# Reading a nanobody interface, swap by swap

The starting design is a nanobody (VHH) modelled against a DUF1127 domain-containing protein from Alphaproteobacteria.

Target sequence: MTVRTETFFAGTSLGERIASFRAELAVKAAKRRVYNQTLSELQSLSSRDLNDLGMSRSMIKSVAYEAAYGK

Starting nanobody: QVQLQESGGGLVQPGGSLRLSCAASGRTGSVINMSWFRQAPGKEREFVAVAFAVSGFTFYADSVQGRFTVSRDDAKNTVYLQMNSLKPEDTAVYYCAILIRDSSGNNYRYWGQGTQVTVSS

Here is the predicted structure of the unmutated complex.
């Protein structure tokens, strides 16, 4: 059984740690939104439209991932 | 119905730069993307770059990656292609294209007339 204890850094209040965590969640949510938007746009294209752009349908997830999260 | 007007083509020396513009007019309601293609004499038309309207996602052909930059001005329904470090193999007629979704969910693509880019000493 693992007992979890909260750890506080010296000089950092609980309020500051909560605000930092919320900021991290907001960044993660924004990146996921970019991924989903990009993927949805690519999924809406015909295979011909994708091929015209030099893409295959098998590539669109990796392309959307790079758009959202970088290389 | 949508009309596309390209501009900015011309003659430039190797290593030079040009900026192409393409303005869309008419019923451009739900724009999906705007893109650039090119066709050199005796070759098939090839993809160059695309900018997606909603996400702002951009994508490039390998041959121009790092040298060309596509961008859009949503207020003007205009797409740009900044071409840097131009090479003789970039010589082609450059075509603008727009992909639009109508109210029934069907996609339609419209093409410009093209603008000539010549890279030569």
């Amino acid at each position: 059984m693992t007992v979890r204890t909260e750890t506080f850094f010296a000089g950092t209040s609980l309020g500051e740690r909560i605000a930092s965590f919320r900021a991290e969640l907001a960044v993660k949510a924004a990146k996921r939104r970019v991924y989903n938007q990009t993927l949805s746009e690519l999924q809406s294209l015909s295979s011909r439209d994708l091929n015209d752009l030099g893409m295959s349908r098998s590539m669109i997830k990796s392309v959307a991932y790079e758009a959202a999260y970088g290389k | 119905q949508v009309q596309l007007q390209e501009s900015g083509g011309g003659l430039v020396q190797p290593g030079g730069s040009l900026r192409l513009s393409c303005a869309a007019s008419g019923r451009t309601g739900s724009v999906i993307n705007m893109s650039w293609f090119r066709q050199a004499p005796g070759k098939e038309r090839e993809f160059v770059a695309v900018a997606f309207a909603v996400s702002g996602f951009t994508f490039y052909a390998d041959s121009v990656q790092g040298r060309f930059t596509v961008s859009r001005d949503d207020a003007k329904n205009t797409v740009y292609l900044q071409m840097n470090s131009l090479k003789p193999e970039d010589t082609a007629v450059y075509y603008c294209a727009i992909l639009i979704r109508d109210s029934s969910g069907n996609n339609y693509r419209y093409w410009g007339q093209g603008t000539q880019v010549t890279v030569s000493s």

Residues are numbered sequentially along each chain, not by an antibody scheme. All structures and binding effects here are model predictions, and experiments might show something different.

The nanobody sits on a largely helical surface. In CDR2, Phe52 lies against target Glu41, Leu42, Leu45 and Leu53, and Ser55 hydrogen-bonds to target Glu41. Phe57 and Phe59 cover a neighbouring patch around target Met55. Framework Phe47 and CDR2 Val50 meet target Leu53, while framework Phe37 touches target Asp52. From CDR3, Arg101 hydrogen-bonds to target Ser44, and Arg109 forms salt bridges with target Asp49 and Asp52.

Each mutant is built on and compared with the baseline, the best design so far. Its swaps carry forward only if it becomes the new baseline.

## 1. Asn33Tyr

With Asn33Tyr in CDR1, the nanobody is predicted to bind more tightly. The asparagine only grazes target Leu45, whereas the tyrosine rests against both Leu45 and Leu53. Binder Phe59 also gains contact with target Val63. The larger ring probably helps by covering hydrophobic surface that a short amide leaves exposed. This mutant becomes the baseline.

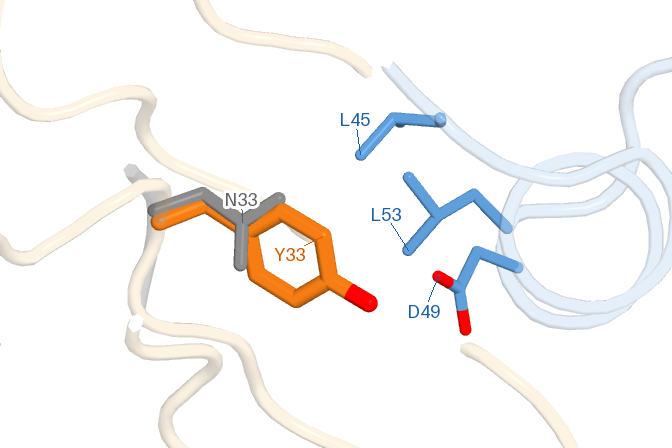
Asn33Tyr beside target Leu45, Asp49 and Leu53, with the old side chain gray, the new one orange and target residues blue. Dashes in these pictures mark polar contacts in a single prediction; a bond that most other predictions lack is treated as absent in the text.

## 2. Phe52Ile and Phe57Leu

Pairing Phe52Ile with Phe57Leu sharply decreases predicted affinity. In the baseline, Phe52 spans target Glu41, Leu42, Leu45 and Leu53, and Phe57 covers target Thr38, Val63 and Ala67. The mutant has no reliable pose, so its contacts cannot be read. Both replacements remain hydrophobic, which suggests that size or shape matters at one or both sites.

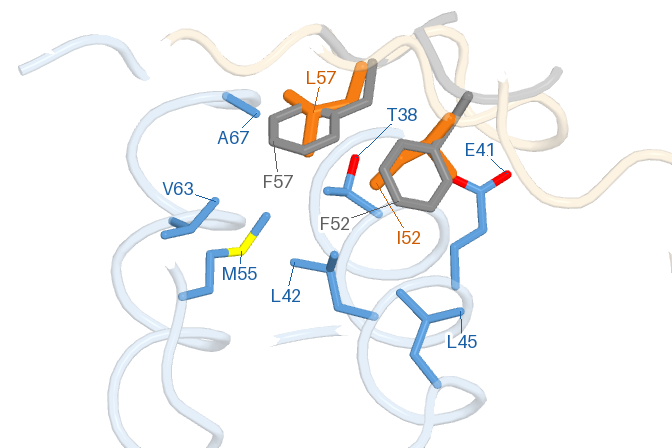
Phe57Leu and Phe52Ile laid onto the baseline pose, near target Thr38, Leu42, Leu45 and Val63.

## 3. Phe52Arg and Ser55Ile

The mutant carrying Phe52Arg and Ser55Ile is predicted to bind far more weakly. No convincing complex emerges. Arginine would bring charge to the target's leucine cluster, and isoleucine lacks the hydroxyl that Ser55 offers target Glu41. Either could be responsible.

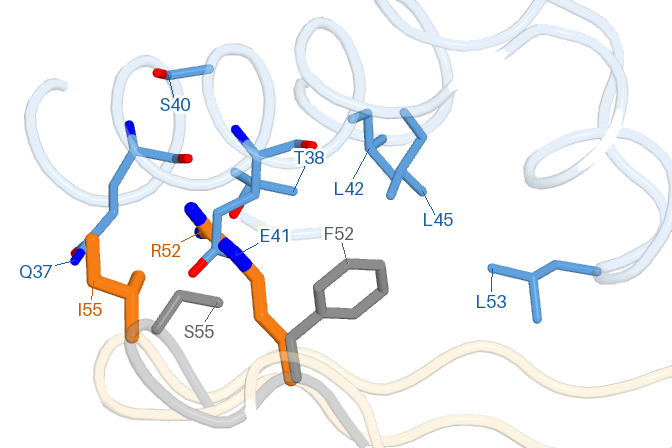
Phe52Arg and Ser55Ile laid onto the baseline pose, near target Gln37, Glu41, Leu42 and Leu53.

## 4. Tyr33Ala

Predicted affinity decreases with Tyr33Ala. The tyrosine's contacts with target Leu45 and Leu53 disappear, and alanine makes no lasting contact of its own. Binder Phe59 also leaves target Val63. This nearly mirrors mutant 1 and supports the idea that position 33 needs enough reach to cover the leucines.

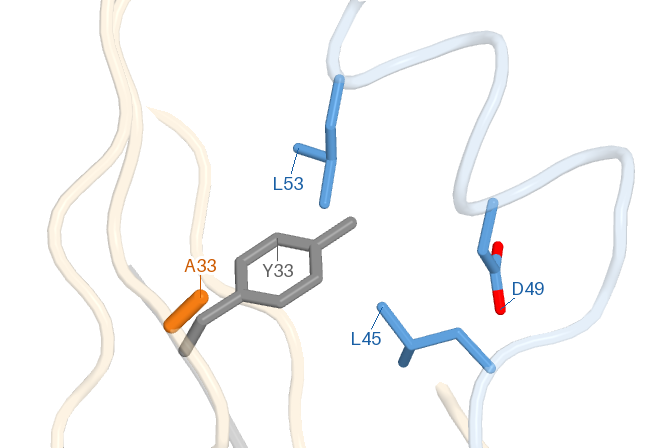
Tyr33Ala beside target Leu45, Asp49 and Leu53.

## 5. Phe57Leu and Phe59Tyr

Together, Phe57Leu and Phe59Tyr increase predicted affinity. Leu57 keeps target Thr38 and Val63 but trades Ala67 for Leu42. Tyr59 meets target Met55 and Val63, as the phenylalanine did. Elsewhere, binder Ser55 gains target Thr38 and Tyr33 loses target Leu45.

The branched leucine may fit better between the helices, though neither swap can be credited alone. Both enter the baseline. Since Leu57 is tolerated here, Phe52Ile becomes the likelier cause of the loss in mutant 2.

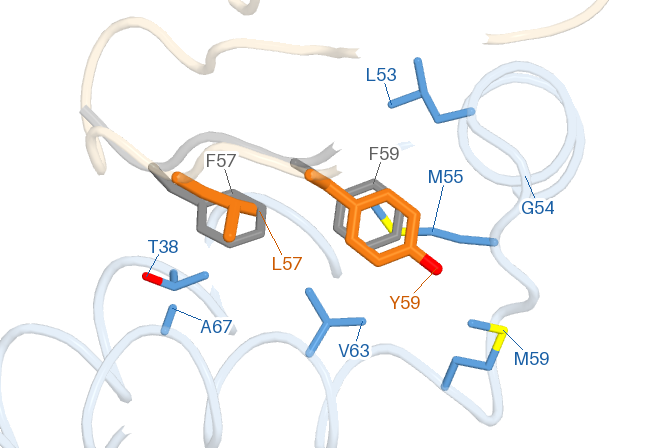
Phe57Leu and Phe59Tyr near target Thr38, Met55, Val63 and Ala67.

## 6. Phe52Arg and Tyr59Trp

Combining Phe52Arg with Tyr59Trp gives a design predicted to bind much more weakly. The pose shifts. Arg52 leaves the target's leucines, forming a hydrogen bond with Thr38 and a salt bridge with Glu41. Trp59 keeps target Val63 but exchanges Met55 for Glu66.

Binder Tyr33 now hydrogen-bonds to target Glu41, while Ser55 loses its bonds there. The new polar contacts apparently cannot replace the original packing.

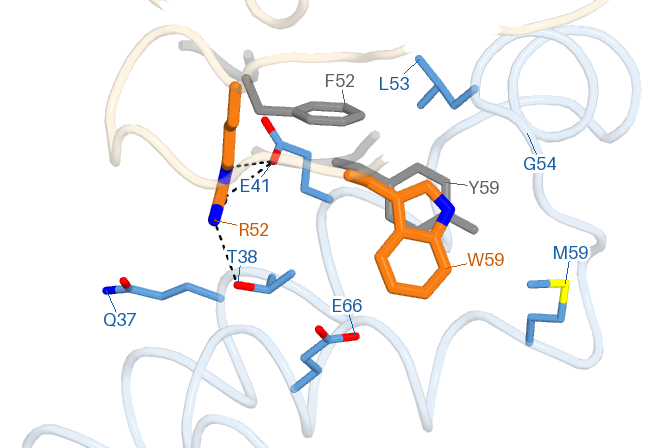
Phe52Arg and Tyr59Trp near target Thr38, Glu41, Leu53 and Glu66.

## 7. Arg101Gln and Arg109Asn

Arg101Gln and Arg109Asn, both in CDR3, leave predicted affinity essentially unchanged. Gln101 drops the hydrogen bond to target Ser44. Asn109 only brushes target Asp49 and Asp52, where the arginine had a salt bridge to Asp52. Binder Tyr33 regains target Leu45.

These polar contacts seem to add little, perhaps because water competes for them. The baseline keeps both arginines.

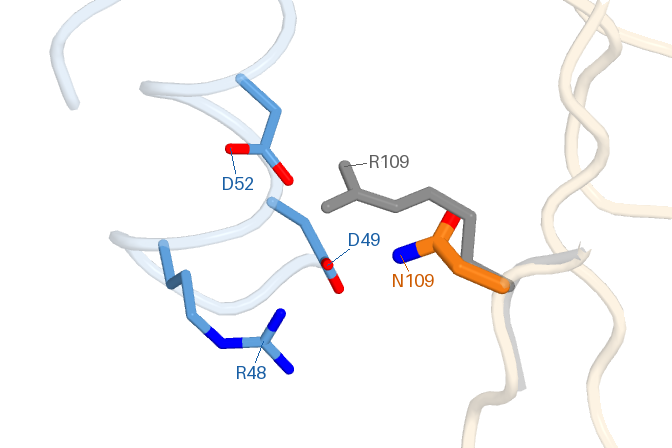
Arg109Asn beside target Arg48, Asp49 and Asp52.

## 8. Ile32Leu and Leu99Lys

The nanobody with Ile32Leu and Leu99Lys is predicted to bind more tightly. Position 32 stays marginal, skimming target Glu41 before and after. Leu99 hardly reaches target Leu45 and Asp49, but Lys99 forms a salt bridge with Asp49, while binder Asn107 loses its hydrogen bond to that residue. Binder Tyr33 regains target Leu45, and Phe52 adds target Met55.

Placing a positive charge beside the aspartate is a plausible explanation, although the lysine is not tested alone. Both swaps join the baseline.

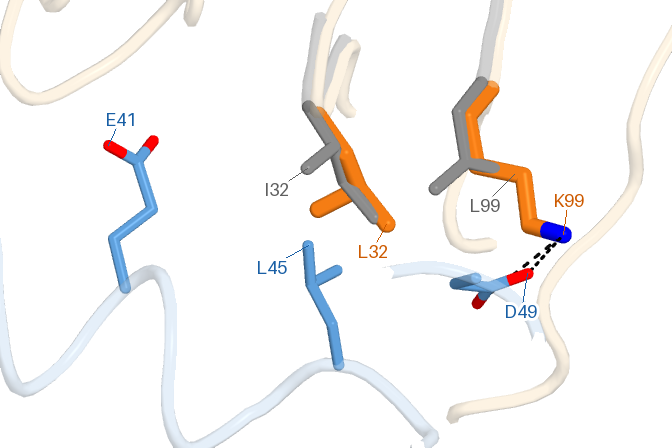
Leu99Lys and Ile32Leu near target Glu41, Leu45 and Asp49.

## 9. Val50Ile and Arg109Lys

Predicted affinity decreases steeply with Val50Ile and Arg109Lys. Ile50 touches target Leu53 just as valine did, and the salt bridge from position 109 moves from target Asp52 to Asp49. However, binder Tyr33 and Phe52 both lose target Leu53, and Phe52 also loses target Met55.

Given that mutant 7 tolerates removing Arg109, one reading is that isoleucine's extra carbon crowds the rings away from Leu53.

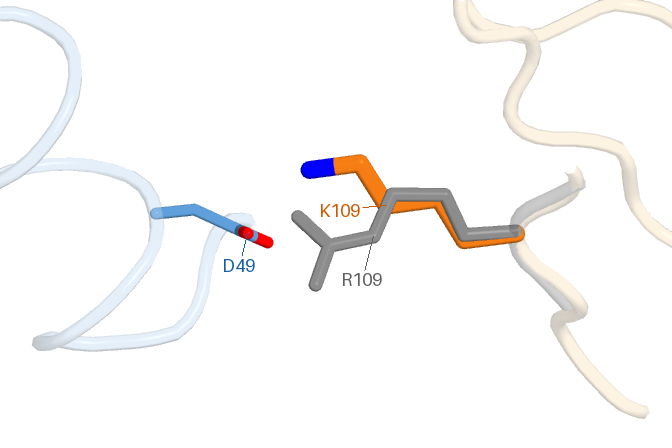
Arg109Lys beside target Asp49, with the baseline nanobody laid onto the new pose.

## 10. Tyr33Glu and Ser35Ala

With Tyr33Glu and Ser35Ala, the design is predicted to bind far more weakly. Glu33 scarcely touches target Leu45 and gives up Leu53, while Ala35 loses the serine's faint contact with Leu53. A carboxylate is probably a poor cover for leucines, and nearby target Asp49 may repel it.

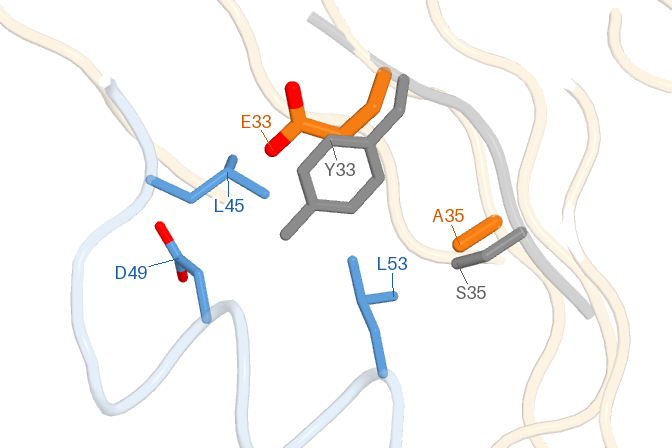
Tyr33Glu and Ser35Ala near target Leu45, Asp49 and Leu53.

## 11. Ser55Tyr and Tyr59Val

Ser55Tyr with Tyr59Val brings a large decrease in predicted affinity. Tyr55 lies against target Val34 and Gln37, without the serine's hydrogen bonds to Glu41. The backbone bond from binder Val54 to target Glu41 goes too. Val59 abandons target Met55 and Val63 and only grazes Leu53. The mutant thus appears to give up both a polar anchor and a hydrophobic cover.

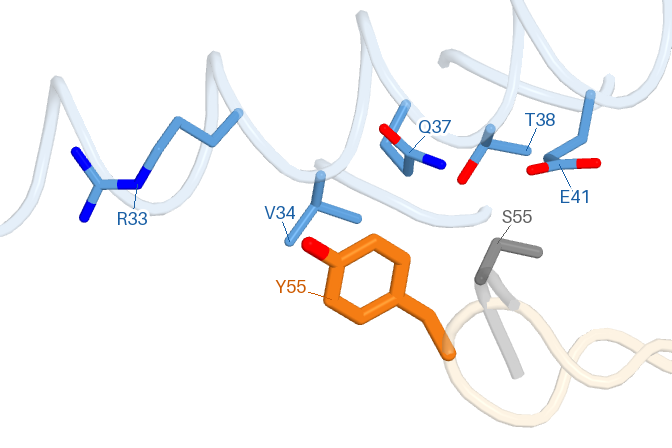
Ser55Tyr near target Val34, Gln37, Thr38 and Glu41.

## 12. Ser35Tyr and Tyr59Ser

The pair Ser35Tyr and Tyr59Ser decreases predicted affinity. Tyr35 makes fuller contact with target Leu53 than serine did, but Ser59 loses target Val63 and barely reaches Met55. Binder Val54 and Ser55 also lose their backbone bonds to target Glu41. A ring added at 35 does not seem to compensate for one removed at 59.

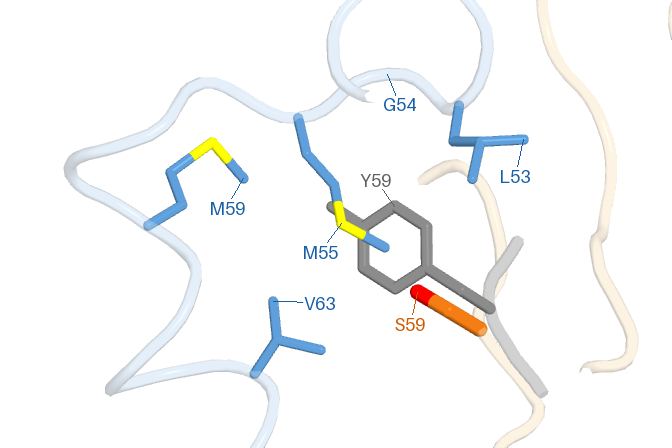
Tyr59Ser near target Leu53, Met55 and Val63.

## 13. Ser55His and Leu57Met

A mutant with Ser55His and Leu57Met is predicted to bind more weakly. Met57 keeps all the leucine's partners and adds target Ala67. His55 moves to target Val34 and Gln37, hydrogen-bonding to the latter, and the bonds from binder positions 54 and 55 to target Glu41 vanish. As in mutant 11, a larger residue at 55 seems unable to preserve that network.

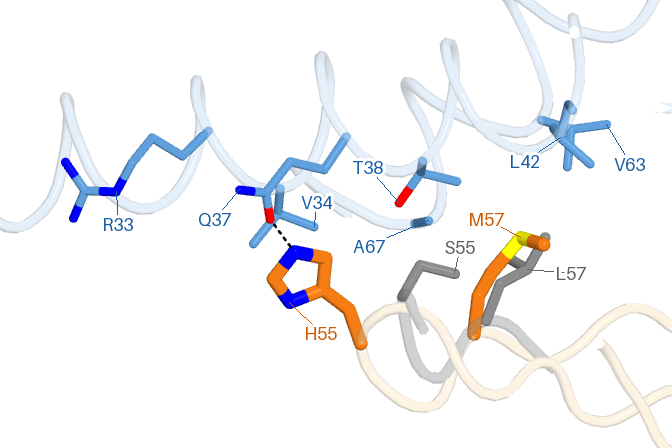
Leu57Met and Ser55His near target Val34, Gln37, Leu42 and Val63.

## 14. Tyr33Phe and Ser55Gln

Predicted affinity decreases greatly when Tyr33Phe accompanies Ser55Gln. The mutant has no dependable pose. Phenylalanine could in principle still cover target Leu45 and Leu53, so suspicion falls on glutamine disturbing the bonds to target Glu41. A role for the tyrosine hydroxyl cannot be excluded.

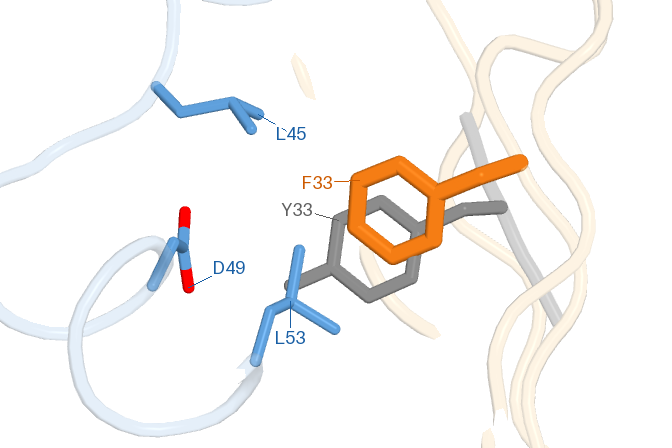
Tyr33Phe beside target Leu45, Asp49 and Leu53.

## 15. Tyr33Leu and Phe52Tyr

Tyr33Leu and Phe52Tyr yield a nanobody predicted to bind much more weakly. Both original rings rest on target Leu45 and Leu53, and the mutant cannot be placed with confidence. Leucine may have too little reach, or the new hydroxyl at 52 may be buried without a partner.

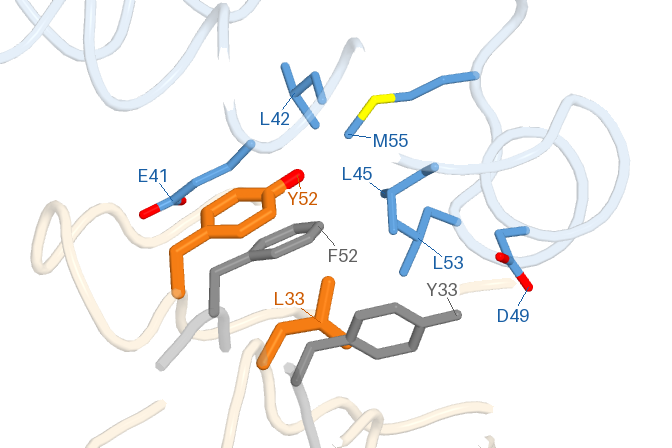
Phe52Tyr and Tyr33Leu near target Leu42, Leu45, Leu53 and Met55.

## 16. Tyr33Val and Val50Ile

With Tyr33Val and Val50Ile, predicted affinity decreases sharply. Both positions contact target Leu53 in the baseline, but the mutant settles into no trustworthy pose. Valine may be too short at 33, as alanine seems to be, and Ile50 may crowd the site, as suggested for mutant 9.

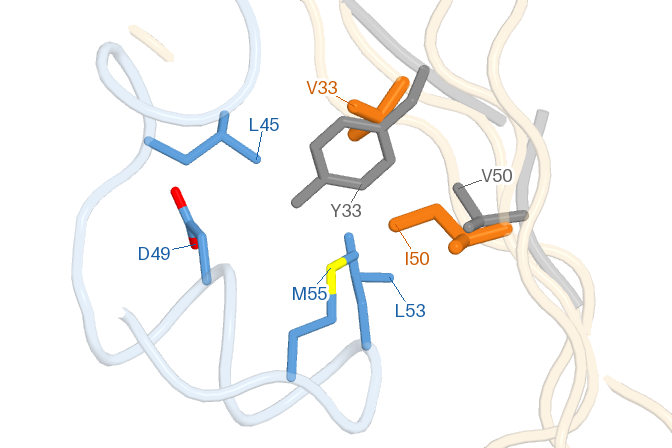
Tyr33Val and Val50Ile laid onto the baseline pose, near target Leu45, Leu53 and Met55.

## The resulting design

The best design is mutant 8, which carries Ile32Leu, Asn33Tyr, Phe57Leu, Phe59Tyr and Leu99Lys. It is predicted to bind far more tightly than the start, although its modelled interface is only moderately certain.

Final nanobody: QVQLQESGGGLVQPGGSLRLSCAASGRTGSVLYMSWFRQAPGKEREFVAVAFAVSGLTYYADSVQGRFTVSRDDAKNTVYLQMNSLKPEDTAVYYCAIKIRDSSGNNYRYWGQGTQVTVSS

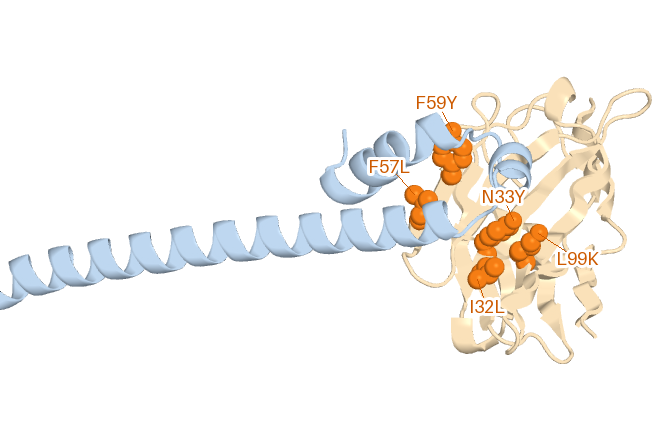
The whole final complex, with the target pale blue, the nanobody pale orange and side chains that differ from the start as orange spheres.

## What this target wants

The predictions favor close coverage of target Leu42, Leu45, Leu53, Met55 and Val63. On the binder, that means tyrosine at 33, phenylalanine at 52 and a compact valine at 50, with leucine at 57 and tyrosine at 59 covering the adjoining patch. Framework Phe37 and Phe47 also make contact but are untested.

Among polar contacts, the predictions favor a small serine at binder position 55, where it and the Val54 backbone hydrogen-bond to target Glu41. Lysine at 99 appears to suit target Asp49, while the arginines at 101 and 109 seem dispensable.

The choices to avoid are small or acidic residues at 33, replacements for Phe52, extra bulk at 50 or 55, and short side chains at 59. Only the preference for tyrosine over asparagine or alanine at 33 rests on single swaps; the rest is inferred from pairs.